# Mutating a minibinder against a Sphingomonas HTH arsR-type domain-containing protein

The target is an HTH arsR-type domain-containing protein from Sphingomonas.

Target sequence: MDDMNAIAAMSALAQPTRLAMFRLLAEAGDAGLSSGEIARRLGVPINNLTSHLAILSRAGLVESVKTGRVVTSRARRQAIDELVRFLNDDCRHF

Starting binder: SKKKKRKNLADIVYEAIKKAIENGNYERALLILSTLIFLLKFSGIKTKKNKEMKEFIEELYKAVEEGASKEELLKKLKDMREYFAKNQ

Predicted complex (target, then binder):
Amino acid sequence: MDDMNAIAAMSALAQPTRLAMFRLLAEAGDAGLSSGEIARRLGVPINNLTSHLAILSRAGLVESVKTGRVVTSRARRQAIDELVRFLNDDCRHF
Amino acid sequence: SKKKKRKNLADIVYEAIKKAIENGNYERALLILSTLIFLLKFSGIKTKKNKEMKEFIEELYKAVEEGASKEELLKKLKDMREYFAKNQ
């Protein structure tokens, strides 16, 4: 993860629905959650989550695994640690 | 290629919180602060600096929730920035 990817990841997280989704995914650990499970726990329609999951995935914060017909998403723990390292880093690029 | 000075993540986040407070957008400020608290809490990196950073952010978050003045909030934010600038 470089500074541009870290900025994009922070922007992706600083949105109420995406932050709530990411908290649930991080708490679920490697087991992850399906989109239906996320929707049920947040009390929101599943169709509101598809674009949010895509944004989190493109930012490198979430990954999805297909097992049979079920797609399960999970938080990338390494992305959290990388963001915290960038928050501590006071050096300027280039 | 050209050498460009770029703001790091800490600079961008500081400016985003500062602008949210300046504009009276306290929901936005709380969102950014809560995101930082979550990242610092959930991270496996448990340094003294990260613990102190989380504590400062929690104090600022609480001050926003309690309706502290814009001037008090901006002073707390500036004090945090200056503290961590000295400690590298």

All structures and effects here come from comparing predicted interfaces, and none is measured.

## Trial 1: R6E/L39P

The R6E/L39P change seems to hurt predicted binding badly. The binder's loop residue Arg6 rests on target His93, whereas glutamate finds no steady partner. Leu39, in binder helix 2, meets target Leu13, Ile80 and Leu83; proline keeps only Leu83 and probably distorts the helix. The parent sequence, meaning the best design so far, remains the starting binder.

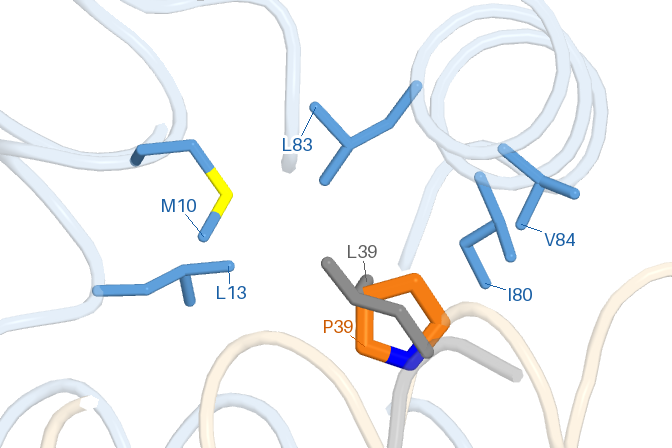
L39P near target Leu13, Ile80 and Leu83, with the old side chain gray, the new one orange and target residues blue. The close-ups each come from a single predicted structure, whose polar contacts are dashed; some don't hold up in repeat predictions, and the text doesn't count them.

## Trial 2: L36V/F42D

For L36V/F42D, the prediction is much weaker binding than the parent sequence. In helix 2, the shorter valine hardly reaches target Met10 and Leu87. Aspartate at 42 gains a salt bridge to target Arg77 but gives up the ring's packing on Ala26 and Glu27. The charge pair apparently cannot repay the lost nonpolar contact.

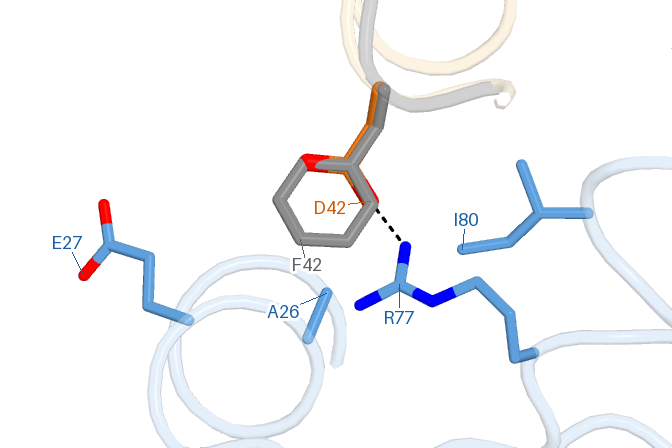
F42D beside target Ala26, Glu27, Arg77 and Ile80.

## Trial 3: Y14R/L31V

Introducing Y14R/L31V raises the binder's predicted affinity. Tyr14, in helix 1, has no stable target contact, but arginine lies against target Phe94 and hydrogen-bonds to its backbone. Valine at 31 retains leucine's contacts with target Ala14, Gln15 and Pro16. The contacts suggest arginine as the contributor, although neither mutation is tested alone. Both enter the parent sequence.

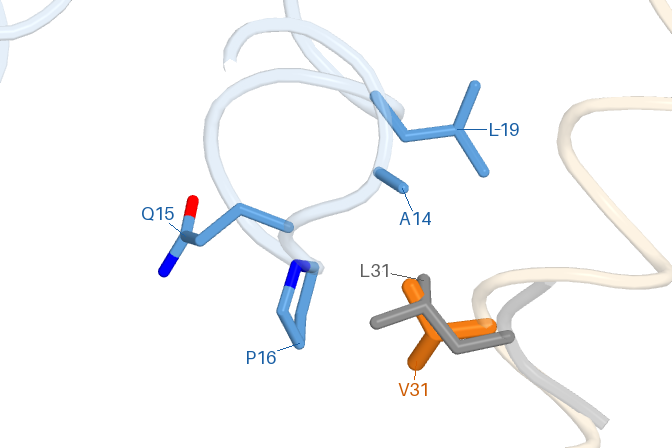
L31V beside target Ala14, Gln15 and Pro16.

## Trial 4: R6N/L36G

The R6N/L36G change appears very damaging, and no reliable complex is predicted. In the parent sequence, Arg6 now forms salt bridges with target Asp3 and Asp90, while Leu36 sits against target Leu87 and Phe94. Asparagine removes the charge, and glycine removes the side chain and may loosen helix 2.

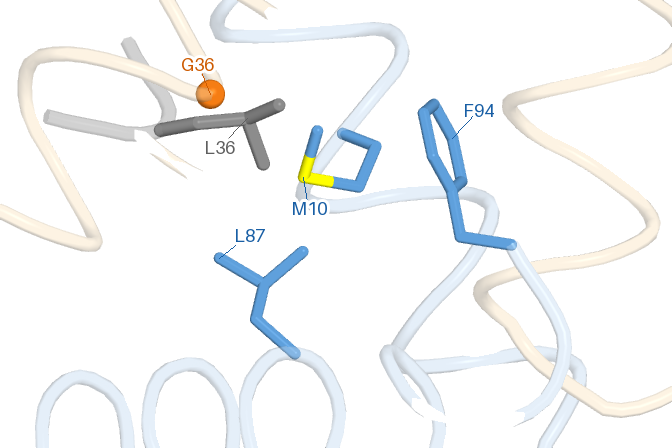
L36G near target Met10, Leu87 and Phe94.

## Trial 5: L36F/L77F

With L36F/L77F, computed binding falls far below the parent sequence, and the binder's placement becomes uncertain. Binder Leu36 contacts target Leu87 and Phe94, while Leu77, in binder helix 4, only grazes Phe94. Two larger rings may crowd this region.

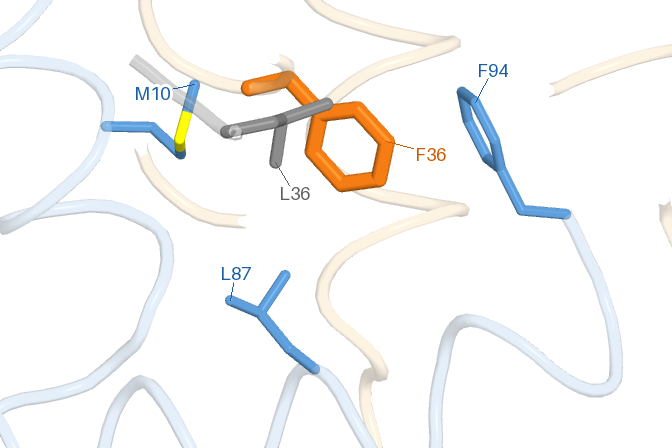
L36F near target Met10, Leu87 and Phe94.

## Trial 6: F38Y/R81Y

Introducing F38Y/R81Y sharply lowers predicted affinity and leaves no dependable binding geometry. Binder Phe38 lies across target Phe22, Arg23 and Ala26, where an added hydroxyl may fit poorly. Binder Arg81, in helix 4, touches target His93 and Phe94 and hydrogen-bonds to the His93 backbone, an arrangement tyrosine may be unable to reproduce.

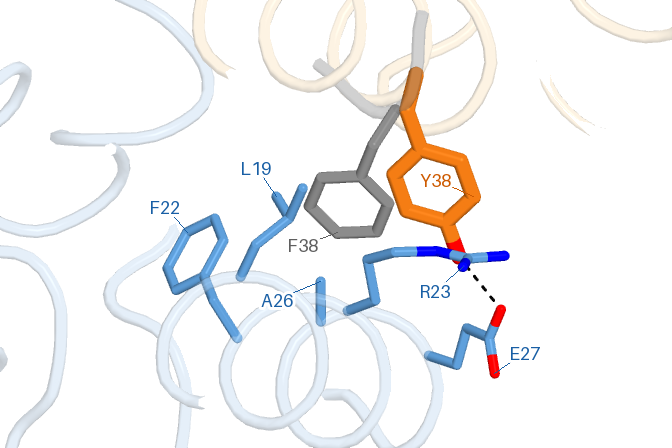
F38Y beside target Phe22, Arg23 and Ala26.

## Trial 7: A10S/A85K

The A10S/A85K change seems to do little to predicted binding. Serine keeps alanine's packing on target Asp90, His93 and Phe94 and adds hydrogen bonds to the Leu87 and Asp90 backbones. Lysine reaches target Arg92, but binder Arg81 loses its hydrogen bond to target His93. Gains and losses may cancel, and neither mutation is kept.

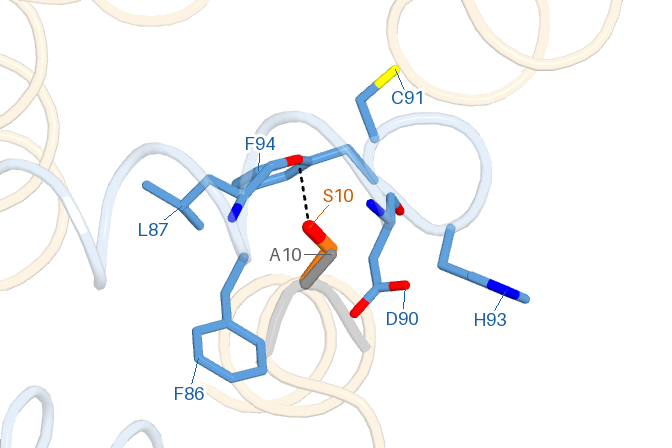
A10S among target Leu87, Asp90, His93 and Phe94.

## Trial 8: L9I/R14Q

For L9I/R14Q, modelled binding is weakened relative to the parent sequence. Isoleucine keeps most of leucine's contacts but loses target Ile7, and glutamine lacks arginine's hold on target Phe94. Binder Asn8 and Ala10 also leave target His93, suggesting a looser grip around helix 1.

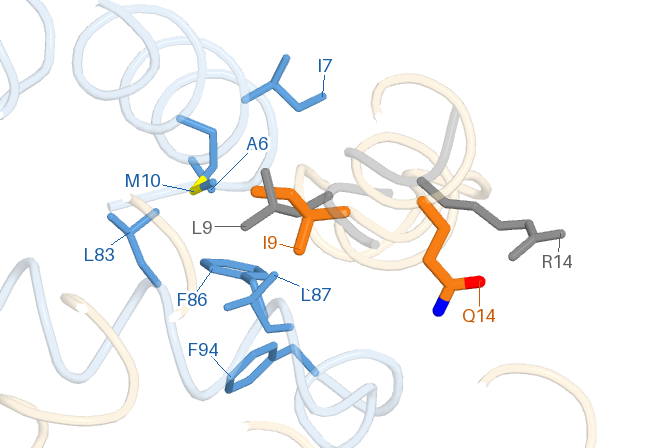
L9I/R14Q with target Ala6, Ile7, Met10, Phe86, Leu87 and Phe94.

## Trial 9: A10V/L36F

Introducing A10V/L36F greatly lowers expected affinity. Valine trades alanine's contacts with target Asp90, His93 and Phe94 for Leu87 alone. Binder Phe36 keeps target Leu87 but loses Phe94, which also parts from binder Val13. The extra bulk plausibly displaces the target's C-terminal end.

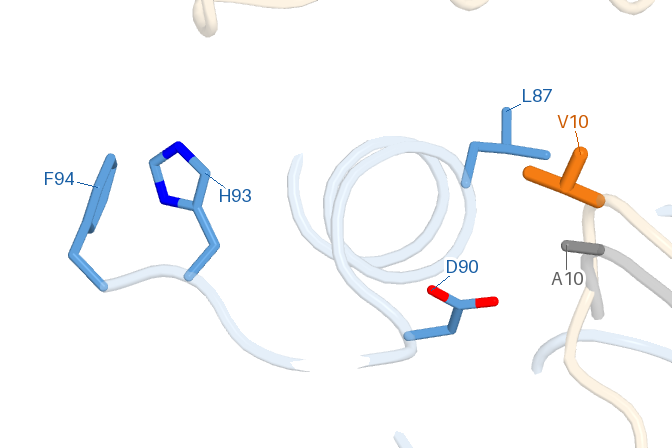
A10V near target Leu87, Asp90, His93 and Phe94.

## Trial 10: R28W/S43Q

The R28W/S43Q change seems to hurt severely, with no trustworthy complex predicted. Binder Arg28 hydrogen-bonds to the backbone of target Ala14. Ser43, in the loop after binder helix 2, bonds to target Asp81 and touches Val84. Either bulkier replacement could upset these polar contacts.

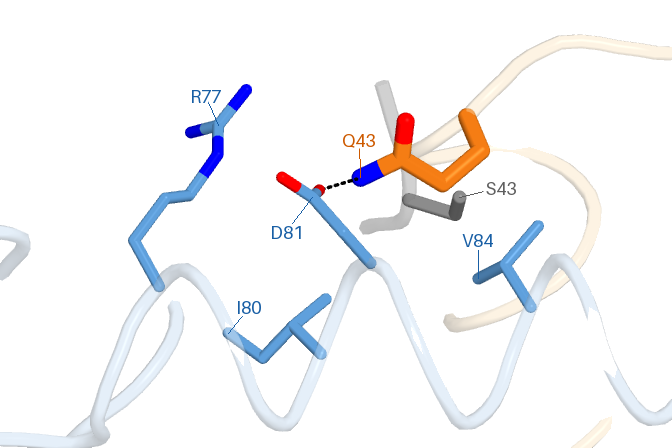
S43Q beside target Arg77, Ile80, Asp81 and Val84.

## Trial 11: D11T/R81K

With D11T/R81K, predicted binding is about unchanged, and the parent sequence stands. Binder Asp11 and Arg81 both hydrogen-bond to target His93. Threonine merely brushes that histidine, and lysine retains only the packing on target Phe94. These two hydrogen bonds therefore look dispensable.

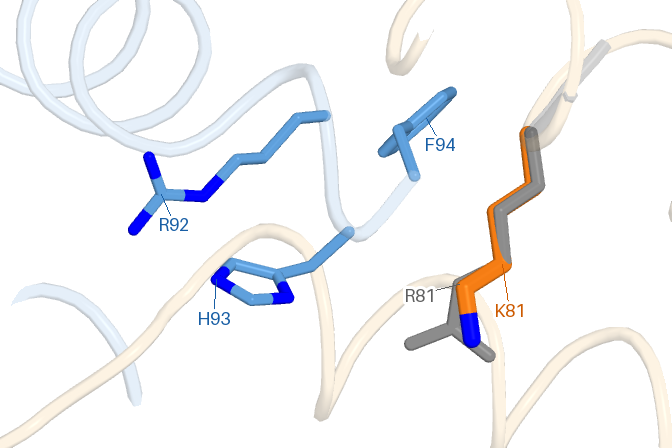
R81K beside target Arg92, His93 and Phe94.

## Trial 12: I45W/K49Y

Introducing I45W/K49Y lowers computed affinity by a wide margin. The binder's loop residue Ile45 covers target Asp81, Val84 and Arg85; tryptophan exchanges Asp81 for Asn88. In binder helix 3, Lys49 leans on target Asn88 and Cys91, whereas tyrosine only skims Asn88. The rings may be too broad for these sites.

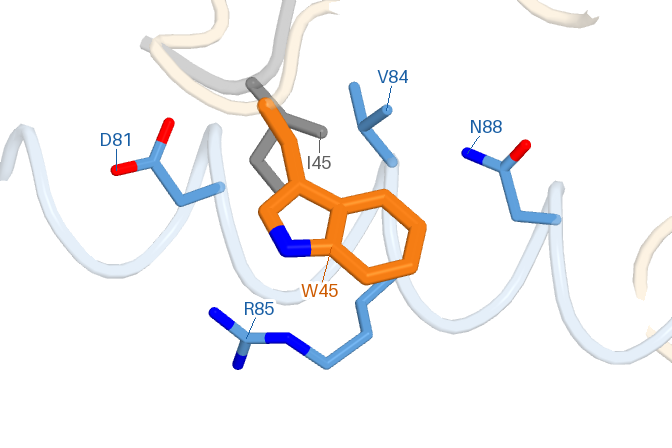
I45W beside target Asp81, Val84, Arg85 and Asn88.

## Trial 13: L39D/F84D

The L39D/F84D change appears to cost much of the predicted binding, and the binder cannot be placed reliably. Its Leu39 normally nestles among target Met10, Leu13, Ile80 and Leu83, and its Phe84 covers target Cys91. Burying carboxylates against these nonpolar partners would likely strip away their water without compensation.

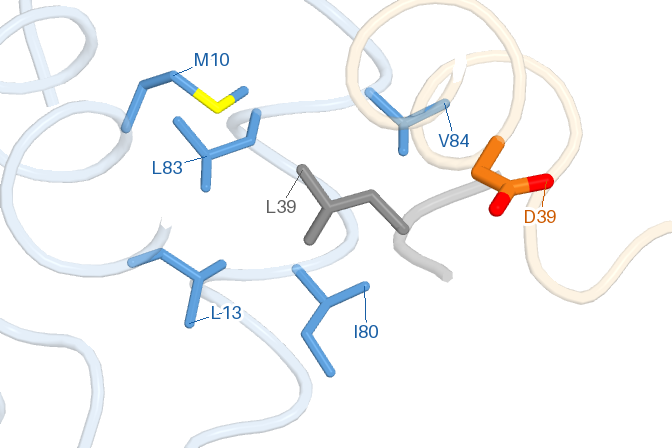
L39D, laid onto the parent sequence's pose, among target Met10, Leu13, Ile80 and Leu83.

## Trial 14: F42Q/S43P

For F42Q/S43P, predicted binding is far weaker than that of the parent sequence. Glutamine hydrogen-bonds to target Arg77 but, like aspartate earlier, abandons Ala26 and Glu27. Proline loses serine's bond to target Asp81. Binder Leu39 also slips off target Leu13 and Ile80, so the disturbance seems to extend into helix 2.

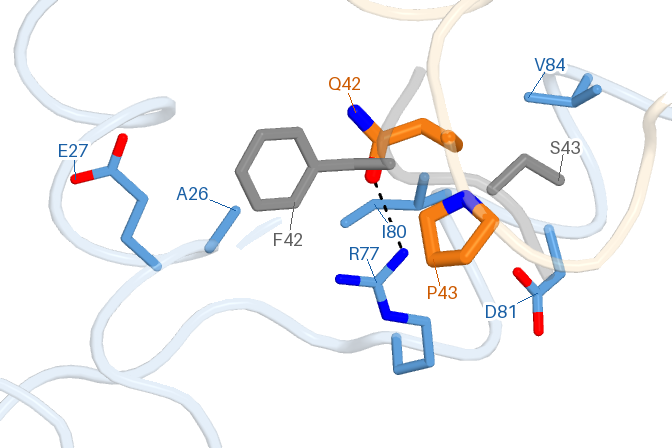
F42Q/S43P with target Ala26, Glu27, Arg77, Ile80 and Asp81.

## Trial 15: V13W/L40I

Introducing V13W/L40I steeply reduces modelled affinity. Binder Val13 touches both Met10 and Phe94 of the target; tryptophan keeps only Met10, and the hydrogen bond from binder Arg14 moves from target Phe94 to His93. Isoleucine at 40 nearly loses leucine's contact with target Val84. Shape appears to matter even when the chemistry stays hydrophobic.

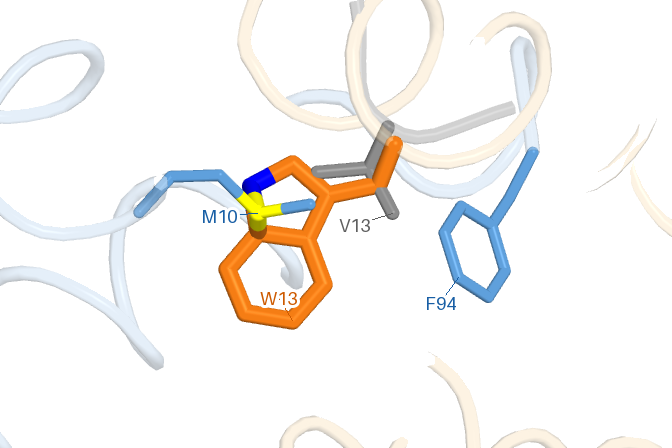
V13W beside target Met10 and Phe94.

## Trial 16: N8G/E52A

The N8G/E52A change seems to help predicted binding. Asn8, just before binder helix 1, rests on target Asp90 and His93. With glycine there, the backbones of binder residues 8, 10 and 11 all hydrogen-bond to Asp90, perhaps because glycine lets the start of the helix approach it. Position 52, in helix 3, has no lasting target contact before or after, so contacts cannot explain any share it has. Both mutations join the parent sequence.

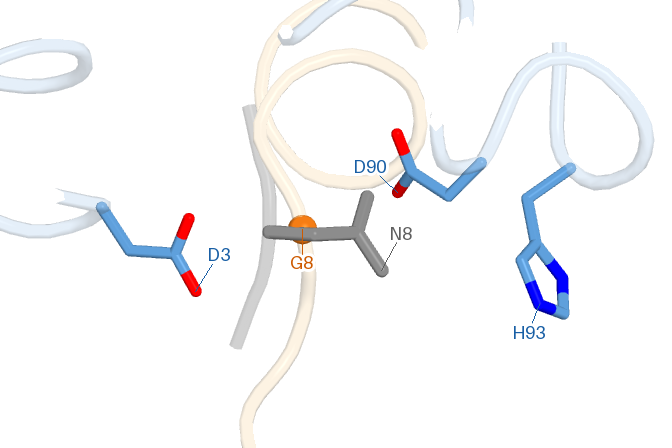
N8G near target Asp3, Asp90 and His93.

## Trial 17: A85Q/Q88V

With A85Q/Q88V, expected binding roughly matches the parent sequence, which is retained. Both new residues make backbone hydrogen bonds to target Arg92, and packing at position 88 moves from Arg92 to target Cys91. Extra contacts at the binder's C-terminus seem to count for little.

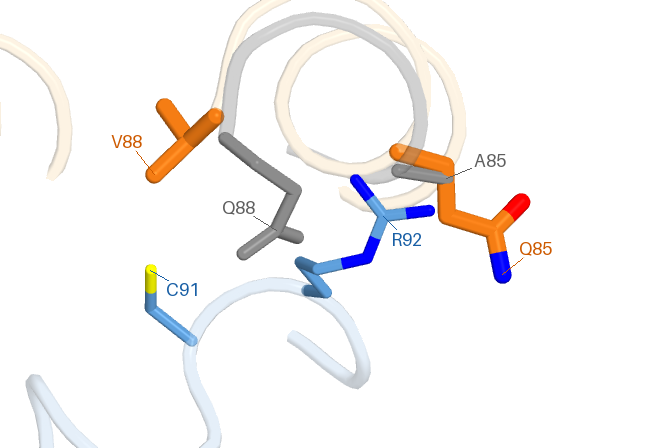
A85Q/Q88V beside target Cys91 and Arg92.

## Trial 18: R28M/F42Y

Introducing R28M/F42Y keeps predicted affinity about level, and neither mutation is carried forward. Methionine forfeits the hydrogen bond to target Ala14. Tyrosine preserves the ring's contacts with target Ala26, Glu27 and Ile80 and adds a hydrogen bond to Glu27. The two effects may each be small, or may offset one another.

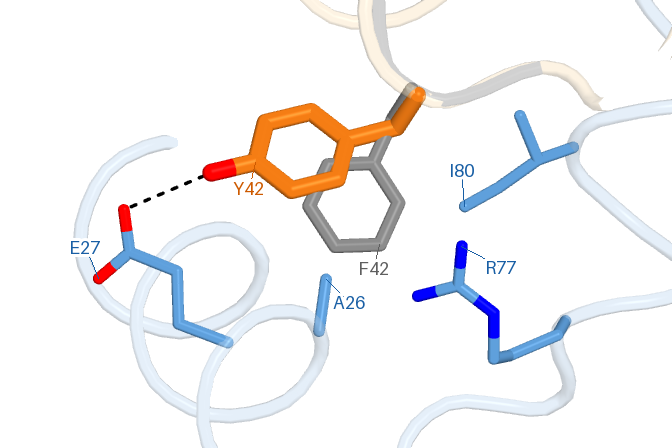
F42Y beside target Ala26, Glu27, Arg77 and Ile80.

## Trial 19: L36Y/M53F

The L36Y/M53F change seems to hurt predicted binding greatly. Tyrosine keeps target Leu87 and Phe94 but loses Met10, while phenylalanine at 53 adds target Cys91 to the existing Phe94 contact. Binder Gly8 loses its bond to target Asp90, and binder Ala10 leaves Phe94, suggesting that the rings push the target's end out of place.

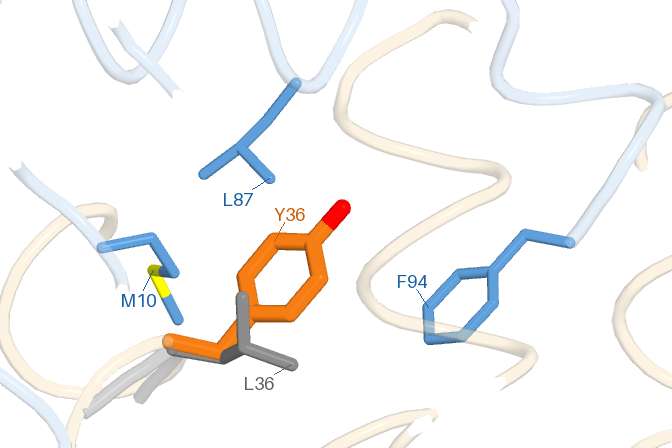
L36Y near target Met10, Leu87 and Phe94.

## The final design

The best design carries N8G/Y14R/L31V/E52A. It is predicted to bind better than the starting binder, and its interface is modelled with confidence.

Final sequence: SKKKKRKGLADIVREAIKKAIENGNYERALVILSTLIFLLKFSGIKTKKNKAMKEFIEELYKAVEEGASKEELLKKLKDMREYFAKNQ

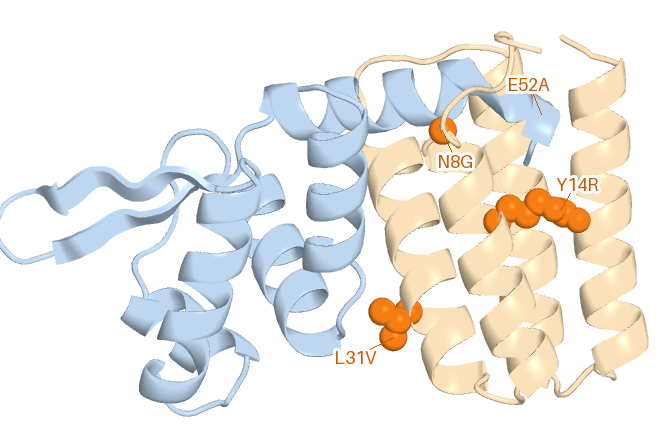
The final complex, with the target pale blue, the binder pale orange and side chains that differ from the start as orange spheres.

## What this target wants from a binder

The predictions favor a closely fitted hydrophobic face on binder helix 2. This means leucine at 36 against target Met10, Leu87 and Phe94, leucine at 39 against target Leu13, Ile80 and Leu83, phenylalanine at 38, and phenylalanine or tyrosine at 42. In the following loop, they favor keeping Ser43 and Ile45 beside target Asp81 and Val84.

They also favor a hold on the target's C-terminal end. Glycine at binder position 8 and a small alanine or serine at 10 suit target Asp90, with leucine retained at 9. Valine at 13, arginine at 14 and arginine or lysine at 81 suit the region around target Met10 and Phe94.

The predictions argue against shrinking or enlarging binder Leu36, placing proline or aspartate at 39, removing the ring at 42, and adding much bulk at 10, 13, 43 or 45. Because every trial changes two residues, each of these single-position preferences remains an inference.